A methionine in a proline-rich loop is the most distinctive residue of this site on the target, a UBC core domain-containing protein from Micromonosporaceae. The binder is a helical miniprotein of 65 residues. All structures and binding effects here are model predictions, and experiments might show otherwise.

Target sequence: MTTTRPPVITWWEDDPRRLAAELAAMEVAAPGLLWDTAGAGGWQGEVPLWPFDREEPRCLGELVEGKLLHVEINLKPAHPMLFPLVFPKVPLFPDTLGDPDWHLAPIGSLCLFRGTAWWDPTTLVADLIPKISGWYLEYRLMRRGRIERMPDRGIDRDPELDRLVDHCTQPVG

Starting binder sequence: GFSDERKLRIIDALEEELEEYGPSEELYRALIYLAYSVTDPEVYRRLKKLFEKFMKRYRKEQKKQ

Predicted complex (target, then binder):
């Protein structure tokens, strides 16, 4: 060290085994997300529509109009001690941005951790994928008027919501 | 488990979080989690200082409300 200020190292330089576990888990959970070393690390890309270990509803594609959710997942320098920020980017509409009725924080991130009891330092970021994908389906349900408010226990946790996703429309004419 | 050197770097990053964004329940839980794993006296001393800084900021923010 030849400076008065020692170099800062990233969390993944400090713990490369943790990085390997994160990358392996995300490749399985959401292969459409690409790792990015900008800032404190993260992922960008498309999340799966149905990451749940149960039968996919027939009308899933109709609900989302064939559009996948594009997200940015930004880790914090203290990762994994602090939870990641997840930003839904596309398709997202300005009229819902930062609105807690849509489970969005003022900065535009998803409110996945009310009370923070879900995240602890052993949680892998890939473990969030069901919550992220669930939010997107709930968002689409609410936009369609099939639910009146974003659920407290979402599609991730409540299979009863699956039948609302499985509501196929018929051509009118 | 984290090494003692990694714990010290985590504490530095948590202090930066506190300075940038202020106290939060998330940050408090991270401090508590780390406290249960600390055995080294230097890491303990450093974490105690950060916890004291957190509580000072927390009390200041409560007075604003």
């Amino acid at each position: 060290m030849t400076t008065t200020r020692p170099p800062v190292i990233t969390w993944w330089e400090d713990d490369p085994r943790r990085l390997a576990a994160e990358l392996a888990a995300m490749e399985v959970a959401a292969p459409g997300l690409l790792w990015d070393t900008a800032g404190a690390g993260g992922w960008q890309g498309e999340v799966p529509l149905w990451p749940f270990d149960r039968e996919e509803p027939r009308c899933l594609g109709e609900l989302v109009e064939g559009k996948l959710l594009h997200v940015e997942i930004n880790l914090k320098p203290a990762h994994p001690m602090l939870f990641p920020l997840v930003f839904p980017k596309v398709p997202l509409f300005p009229d819902t941005l930062g609105d807690p009725d849509w489970h969005l924080a003022p900065i535009g991130s998803l409110c996945l951790f009310r009370g923070t009891a879900w995240w602890d330092p052993t949680t892998l970021v890939a473990d969030l994928i069901p919550k992220i994908s669930g939010w997107y389906l709930e968002y689409r349900l609410m936009r369609r008027g099939r639910i009146e408010r974003m659920p407290d226990r979402g599609i991730d946790r409540d299979p009863e919501l699956d039948r609302l996703v499985d509501h196929c429309t018929q051509p009118v004419g | 488990g984290f090494s003692d050197e990694r714990k010290l770097r985590i504490i530095d990053a948590l202090e930066e979080e506190l300075e940038e964004y202020g106290p939060s329940e998330e940050l408090y839980r991270a401090l508590i989690y780390l406290a249960y794993s600390v055995t080294d006296p230097e890491v303990y001393r450093r974490l105690k200082k950060l916890f004291e800084k957190f509580m000072k900021r927390y009390r200041k923010e409560q007075k604003k409300q």

The methionine is target M81. Each design mutates the reference, the best binder so far, and is compared with it.

## Design 1

The mutations are R6->L, L14->I, E25->D and L27->E. Binder R6 forms a salt bridge with target D14 and a hydrogen bond to the H79 backbone. L14 packs against target A78 and L82, while E25 and L27 only graze the target.

As a result of these mutations, predicted affinity falls. The binder adopts another pose, in which only D25 of the four makes steady contact, with target W118. Losing the arginine's charge may contribute, but its effect is not isolated.

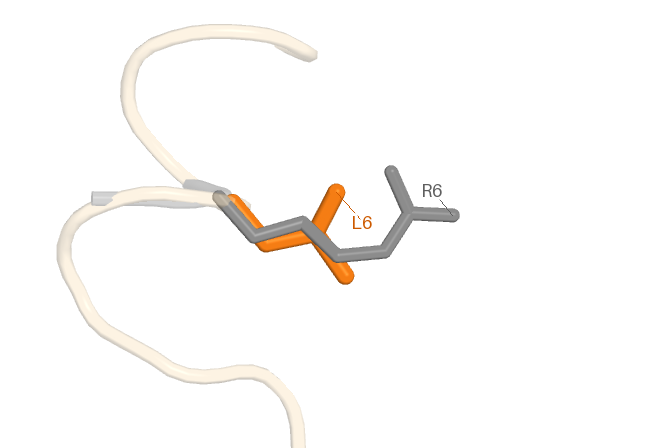
R6->L, with the old binder overlaid on the new pose and no target residue near enough to draw; close-ups show old side chains in gray, new ones in orange and target residues in blue. Throughout, dashed lines are the polar contacts of just the one model drawn; the text follows the consensus of the predictions, so the two can differ.

## Design 2

Y33->I and L34->E alter two residues of the second helix that rest on target M81. Y33 also touches target P121.

The variant is predicted to bind worse. The pose changes, and neither new residue holds a contact. Methionine probably prefers nonpolar cover to a glutamate's charge.

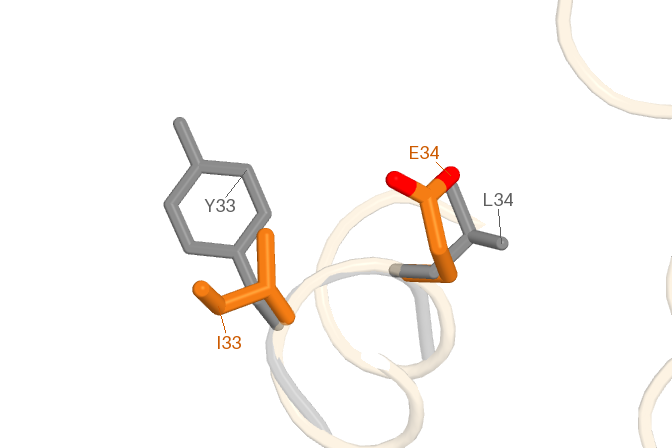
Y33->I and L34->E, with the old binder overlaid on the new pose and no target residue in range.

## Design 3

R29->W replaces an arginine that brushes target T116 and A117.

The variant looks like a worse binder than the reference in the model. W29 does pack against target A117, so the contacts do not explain the loss.

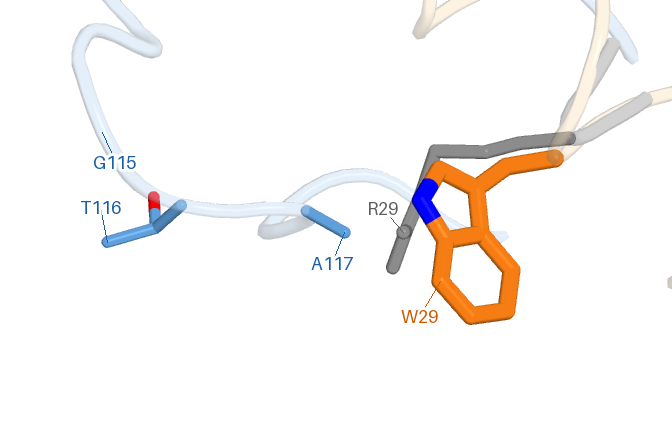
R29->W beside target G115, T116 and A117.

## Design 4

This design combines F2->H, R9->Y, L14->F and E17->G. Binder F2 lies against target P80 and M81, R9 touches I9 and pairs with D14, and L14 and E17 both meet L82.

Predicted affinity is essentially unchanged. The binder sits differently, however, with no steady contact from any of the four, so the tie says little about their roles in the original pose. The starting binder remains the reference.

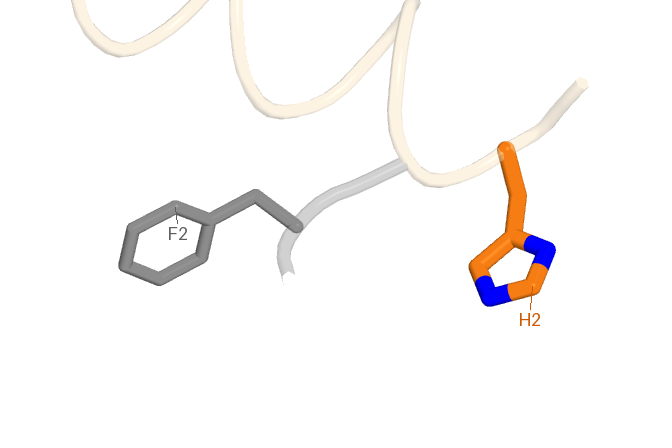
F2->H, with the old binder overlaid on the new pose and no target residue nearby.

## Design 5

R6->L and R9->A remove both arginines that pair with target D14. They come with E26->M and R29->T. Binder E26 pairs with target K76, packs against L82 and F83, and hydrogen-bonds to the F83 backbone; R29 is peripheral.

The variant is expected to bind worse. All four positions lack steady contact in a different pose, plausibly because several polar anchors disappear together.

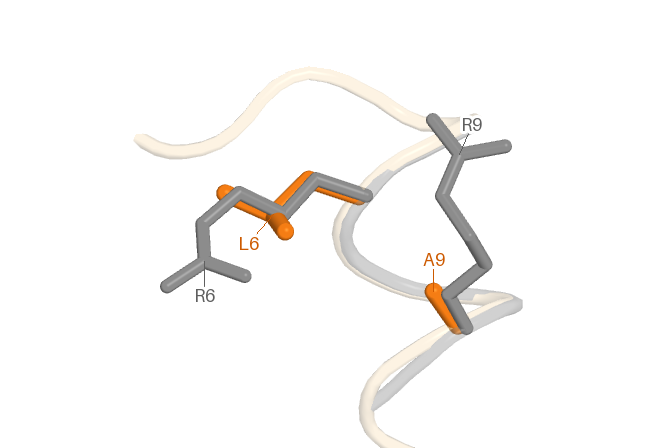
R6->L and R9->A, with the old binder overlaid on the new pose and no target residue close enough to show.

## Design 6

D12->Y and L14->I both fall in the first helix. D12 has no steady partner, and L14 touches target A78 and L82.

This variant looks like a better binder in the model and becomes the reference. Y12 packs against target R5 and P6, while I14 keeps only L82. Binder L8 and R9 also reach target P6, and R9 gains a hydrogen bond to the P7 backbone. Aromatic rings pack well against proline, so the tyrosine is the likelier cause, although neither mutation is tested alone.

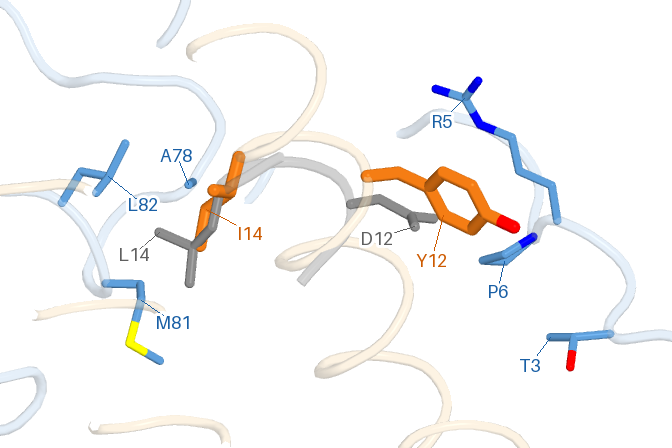
L14->I and D12->Y among target R5, P6, A78 and L82.

## Design 7

The mutations are E5->S, R9->K, Y12->N and E16->Q. Binder E5, R9 and Y12 all touch target P6, and E16 forms a salt bridge with target R5.

Predicted affinity drops. K9 still pairs with target D14 but loses the backbone hydrogen bond, S5 and N12 have no steady contact, and Q16 only skims target R5. Binder R6 also loses its salt bridge. A looser hold on the target's N-terminal segment is the likely cost.

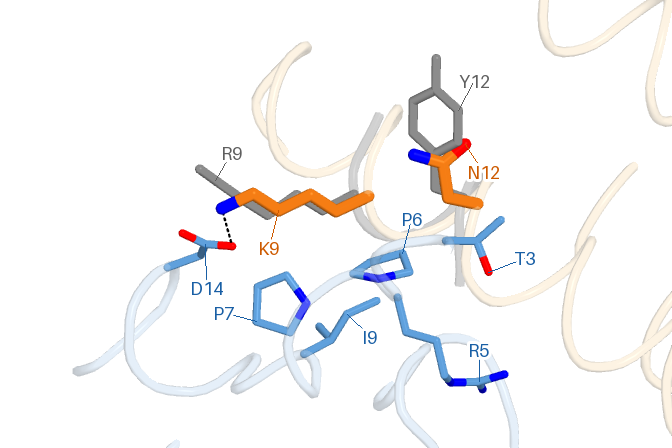
R9->K and Y12->N near target R5, P6, P7 and D14.

## Design 8

Here R9->T joins A13->G, E17->D and R29->K. Binder R9 spans target P6, P7, I9 and D14, and A13 fits against P77 and A78. E17 touches target L82, while R29 grazes A117 and W119.

The variant is predicted to bind far worse. The pose shifts, and T9 and G13 hardly reach the target. D17 pairs with target K76 and K29 finds backbone hydrogen bonds, but binder R6 and E26 lose their salt bridges. Threonine probably lacks the reach needed in this pose, and glycine may destabilize the helix.

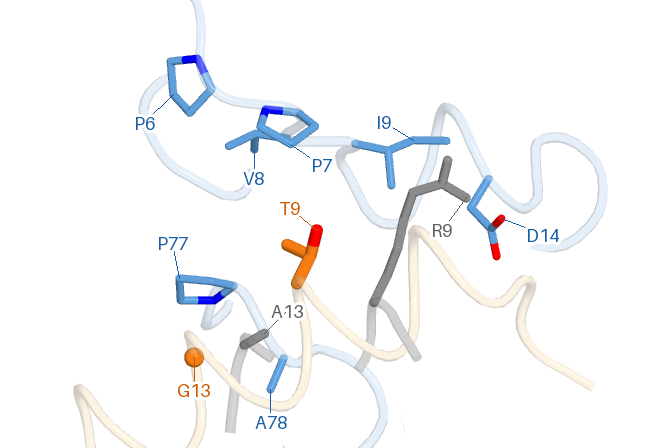
R9->T and A13->G near target P7, I9, D14, P77 and A78.

## Design 9

This design carries R9->L, A13->I, E26->D and E42->N. Binder R9 pairs with target D14, A13 meets P77 and A78, and E26 holds K76, L82 and F83. E42 skims the target's N-terminus.

In the model, it looks like a far worse binder than the reference. I13 and D26 keep their predecessors' contacts and N42 has none, while L9 merely brushes target I9. The loss of R9's network is the clearest suspect, though the bulkier I13 may also matter.

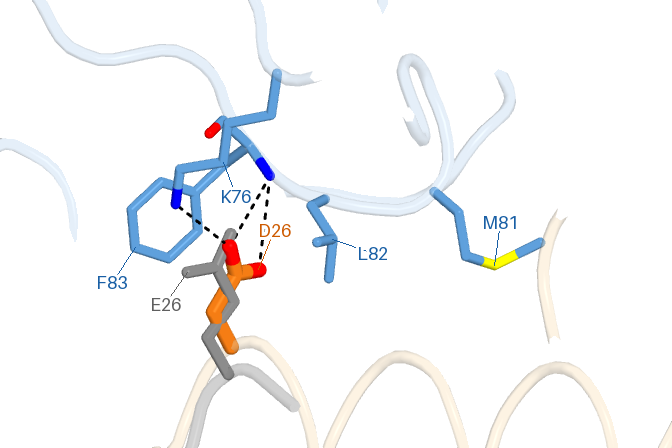
E26->D beside target K76, L82 and F83.

## Design 10

E26->W puts a large ring in place of the glutamate that pairs with target K76 and hydrogen-bonds to the F83 backbone.

As a result, computed affinity decreases. W26 packs against target F83 and F113 but gives up L82 and both polar contacts. Binder E17 takes over target K76, and R6 moves from target D14 to D15. Aromatic packing apparently cannot replace a compact side chain that bonds to the backbone.

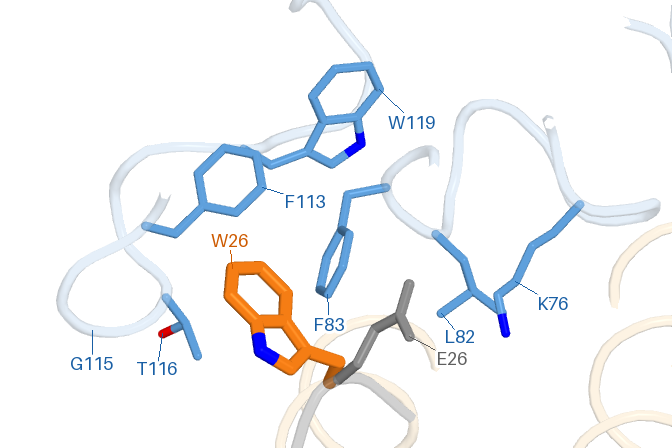
E26->W among target K76, L82, F83 and F113.

## Design 11

R9->M and A13->S change the arginine that links target P7 and D14 and the alanine against P77 and A78.

The variant is expected to bind far worse. M9 retains only target P6 and S13 only A78, while binder R6 and E16 lose their salt bridges. Methionine has length but no charge, and serine puts a hydroxyl against a nonpolar patch; either could be responsible.

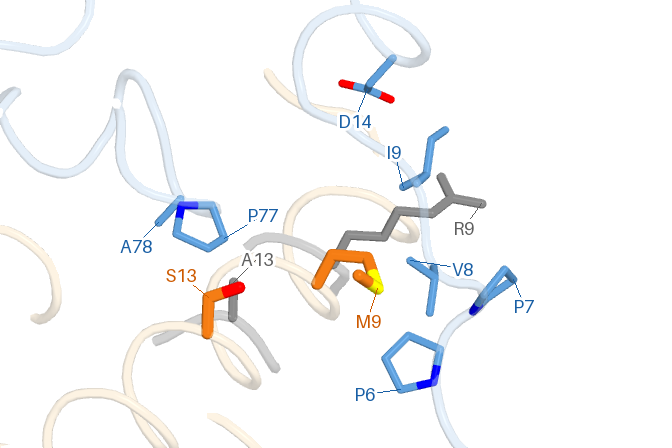
R9->M and A13->S near target P6, D14, P77 and A78.

## Design 12

E26->N substitutes a shorter, neutral amide for the glutamate contacting target K76, L82 and F83.

This variant looks like a better binder in the model and becomes the reference. N26 keeps the packing and the hydrogen bond to the target F83 backbone, and binder E17 now pairs with K76. Tryptophan allows the same handover but loses that hydrogen bond, which suggests that the bond matters more here than the charge.

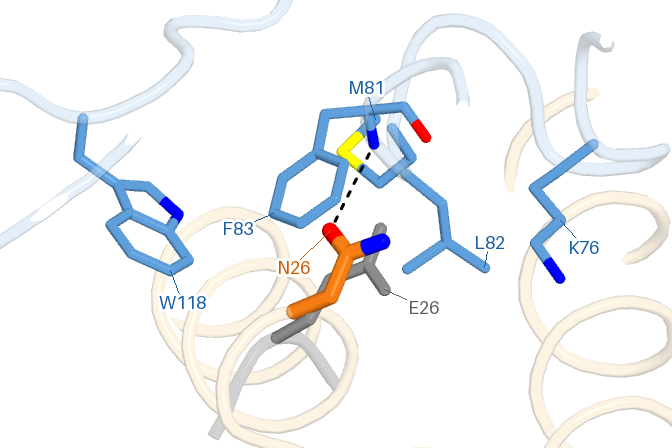
E26->N beside target K76, L82 and F83.

## Design 13

F2->Y adds a hydroxyl to the ring lying against target P80 and M81.

Predicted affinity is about the same, and the reference stands. Y2 keeps target M81 but not P80, so either ring seems adequate.

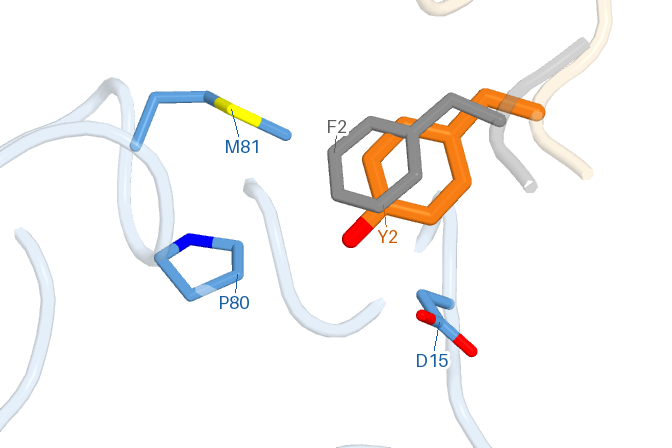
F2->Y near target P80 and M81.

## Design 14

F2->Y returns alongside I10->F, E17->D and Y28->F. Binder F2 and I10 touch target M81, E17 pairs with K76, and Y28 has no steady contact.

The variant is predicted to bind better, and all four mutations enter the reference. F10 spreads across target A78, P80 and M81, Y2 touches M81 and P121, and D17 keeps the salt bridge. F28 has no steady partner, while binder R29 gains packing against target F83. The broader cover from F10 is a plausible cause, but only F2->Y has been tested alone.

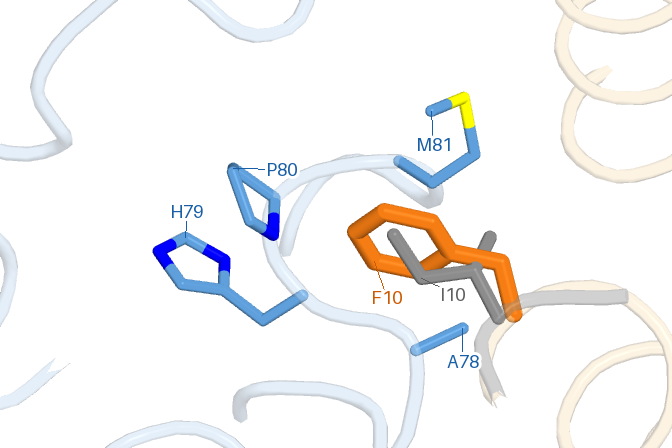
I10->F against target A78, H79, P80 and M81.

## Design 15

The mutations are Y21->N and R29->F. Binder Y21 grazes target K76. R29 packs against target F83, A117 and W119 and hydrogen-bonds to the W119 backbone.

In the model, the variant looks neither better nor worse than the reference, which is kept. N21 still grazes target K76, and F29 has no steady contact, suggesting that R29's contacts add little.

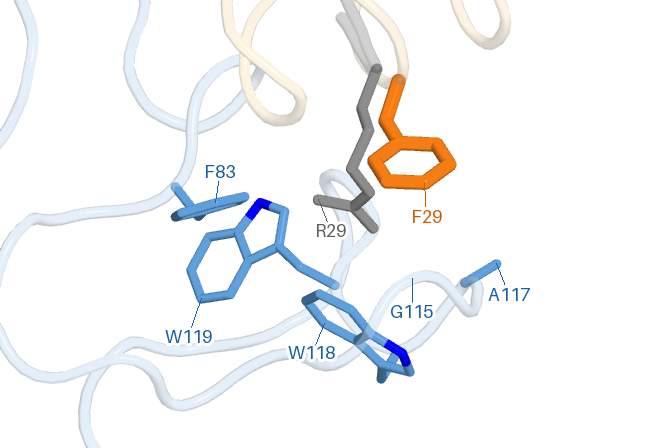
R29->F near target F83, A117 and W119.

## Design 16

This design combines L8->V, N26->Q, Y33->H and L34->P. Binder L8 touches target P6, N26 bonds to the F83 backbone, and Y33 and L34 cover M81.

Predicted affinity falls sharply. The model cannot place the binder reliably, so new contacts are unknown. Proline may disrupt the second helix, though the other mutations could contribute.

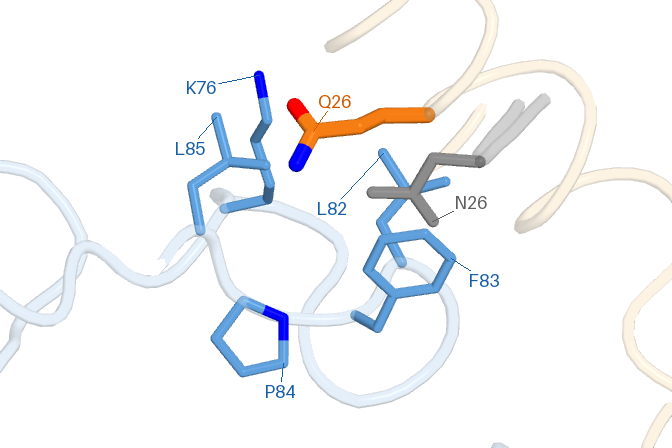
N26->Q, overlaid on the earlier design's pose, near target K76, L82 and F83.

## Design 17

R6->K exchanges the arginine paired with target D14 for another cation.

The variant is expected to bind about as well, and the reference is kept. K6 still touches target D14 but pairs with D15. The adjacent aspartates seem to accept either positive side chain.

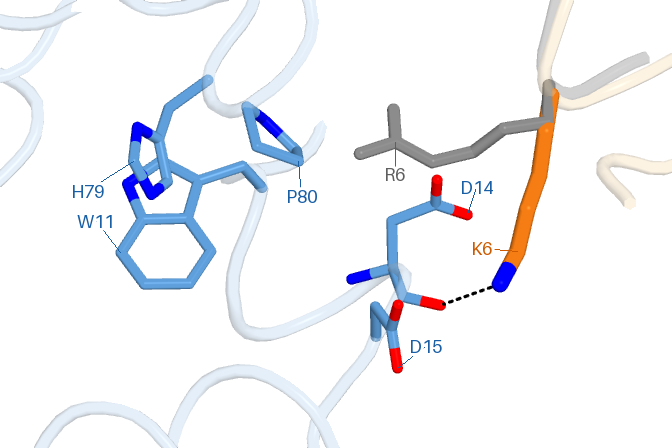
R6->K near target D14 and D15.

## What the target favors

The best binder is design 14, predicted to bind far better than the starting sequence. It carries F2->Y, I10->F, D12->Y, L14->I, E17->D, E26->N and Y28->F.

Final binder sequence: GYSDERKLRFIYAIEEDLEEYGPSENLFRALIYLAYSVTDPEVYRRLKKLFEKFMKRYRKEQKKQ

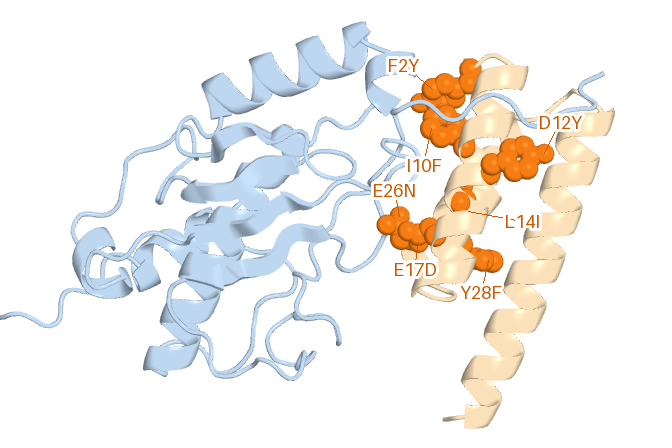
The final complex, with the target in pale blue, the binder in pale orange and side chains that differ from the start as orange spheres.

The predictions favor nonpolar cover around target M81, supplied by binder Y2, F10, A30, Y33 and L34, with I14 and L27 against target L82. They also favor an aromatic ring at binder position 12 against target R5 and P6, and alanine at 13 against P77 and A78, though these preferences come from combined mutations.

Among polar contacts, they favor arginine at binder position 9, linking target D14 and the P7 backbone, and either arginine or lysine at 6. Acids at 16 and 17 complement target R5 and K76, and asparagine at 26 suits the F83 backbone.

The predictions argue against tryptophan at binder position 26 or 29 and, less directly, against charge or proline at 34 and replacing R9 and A13 together.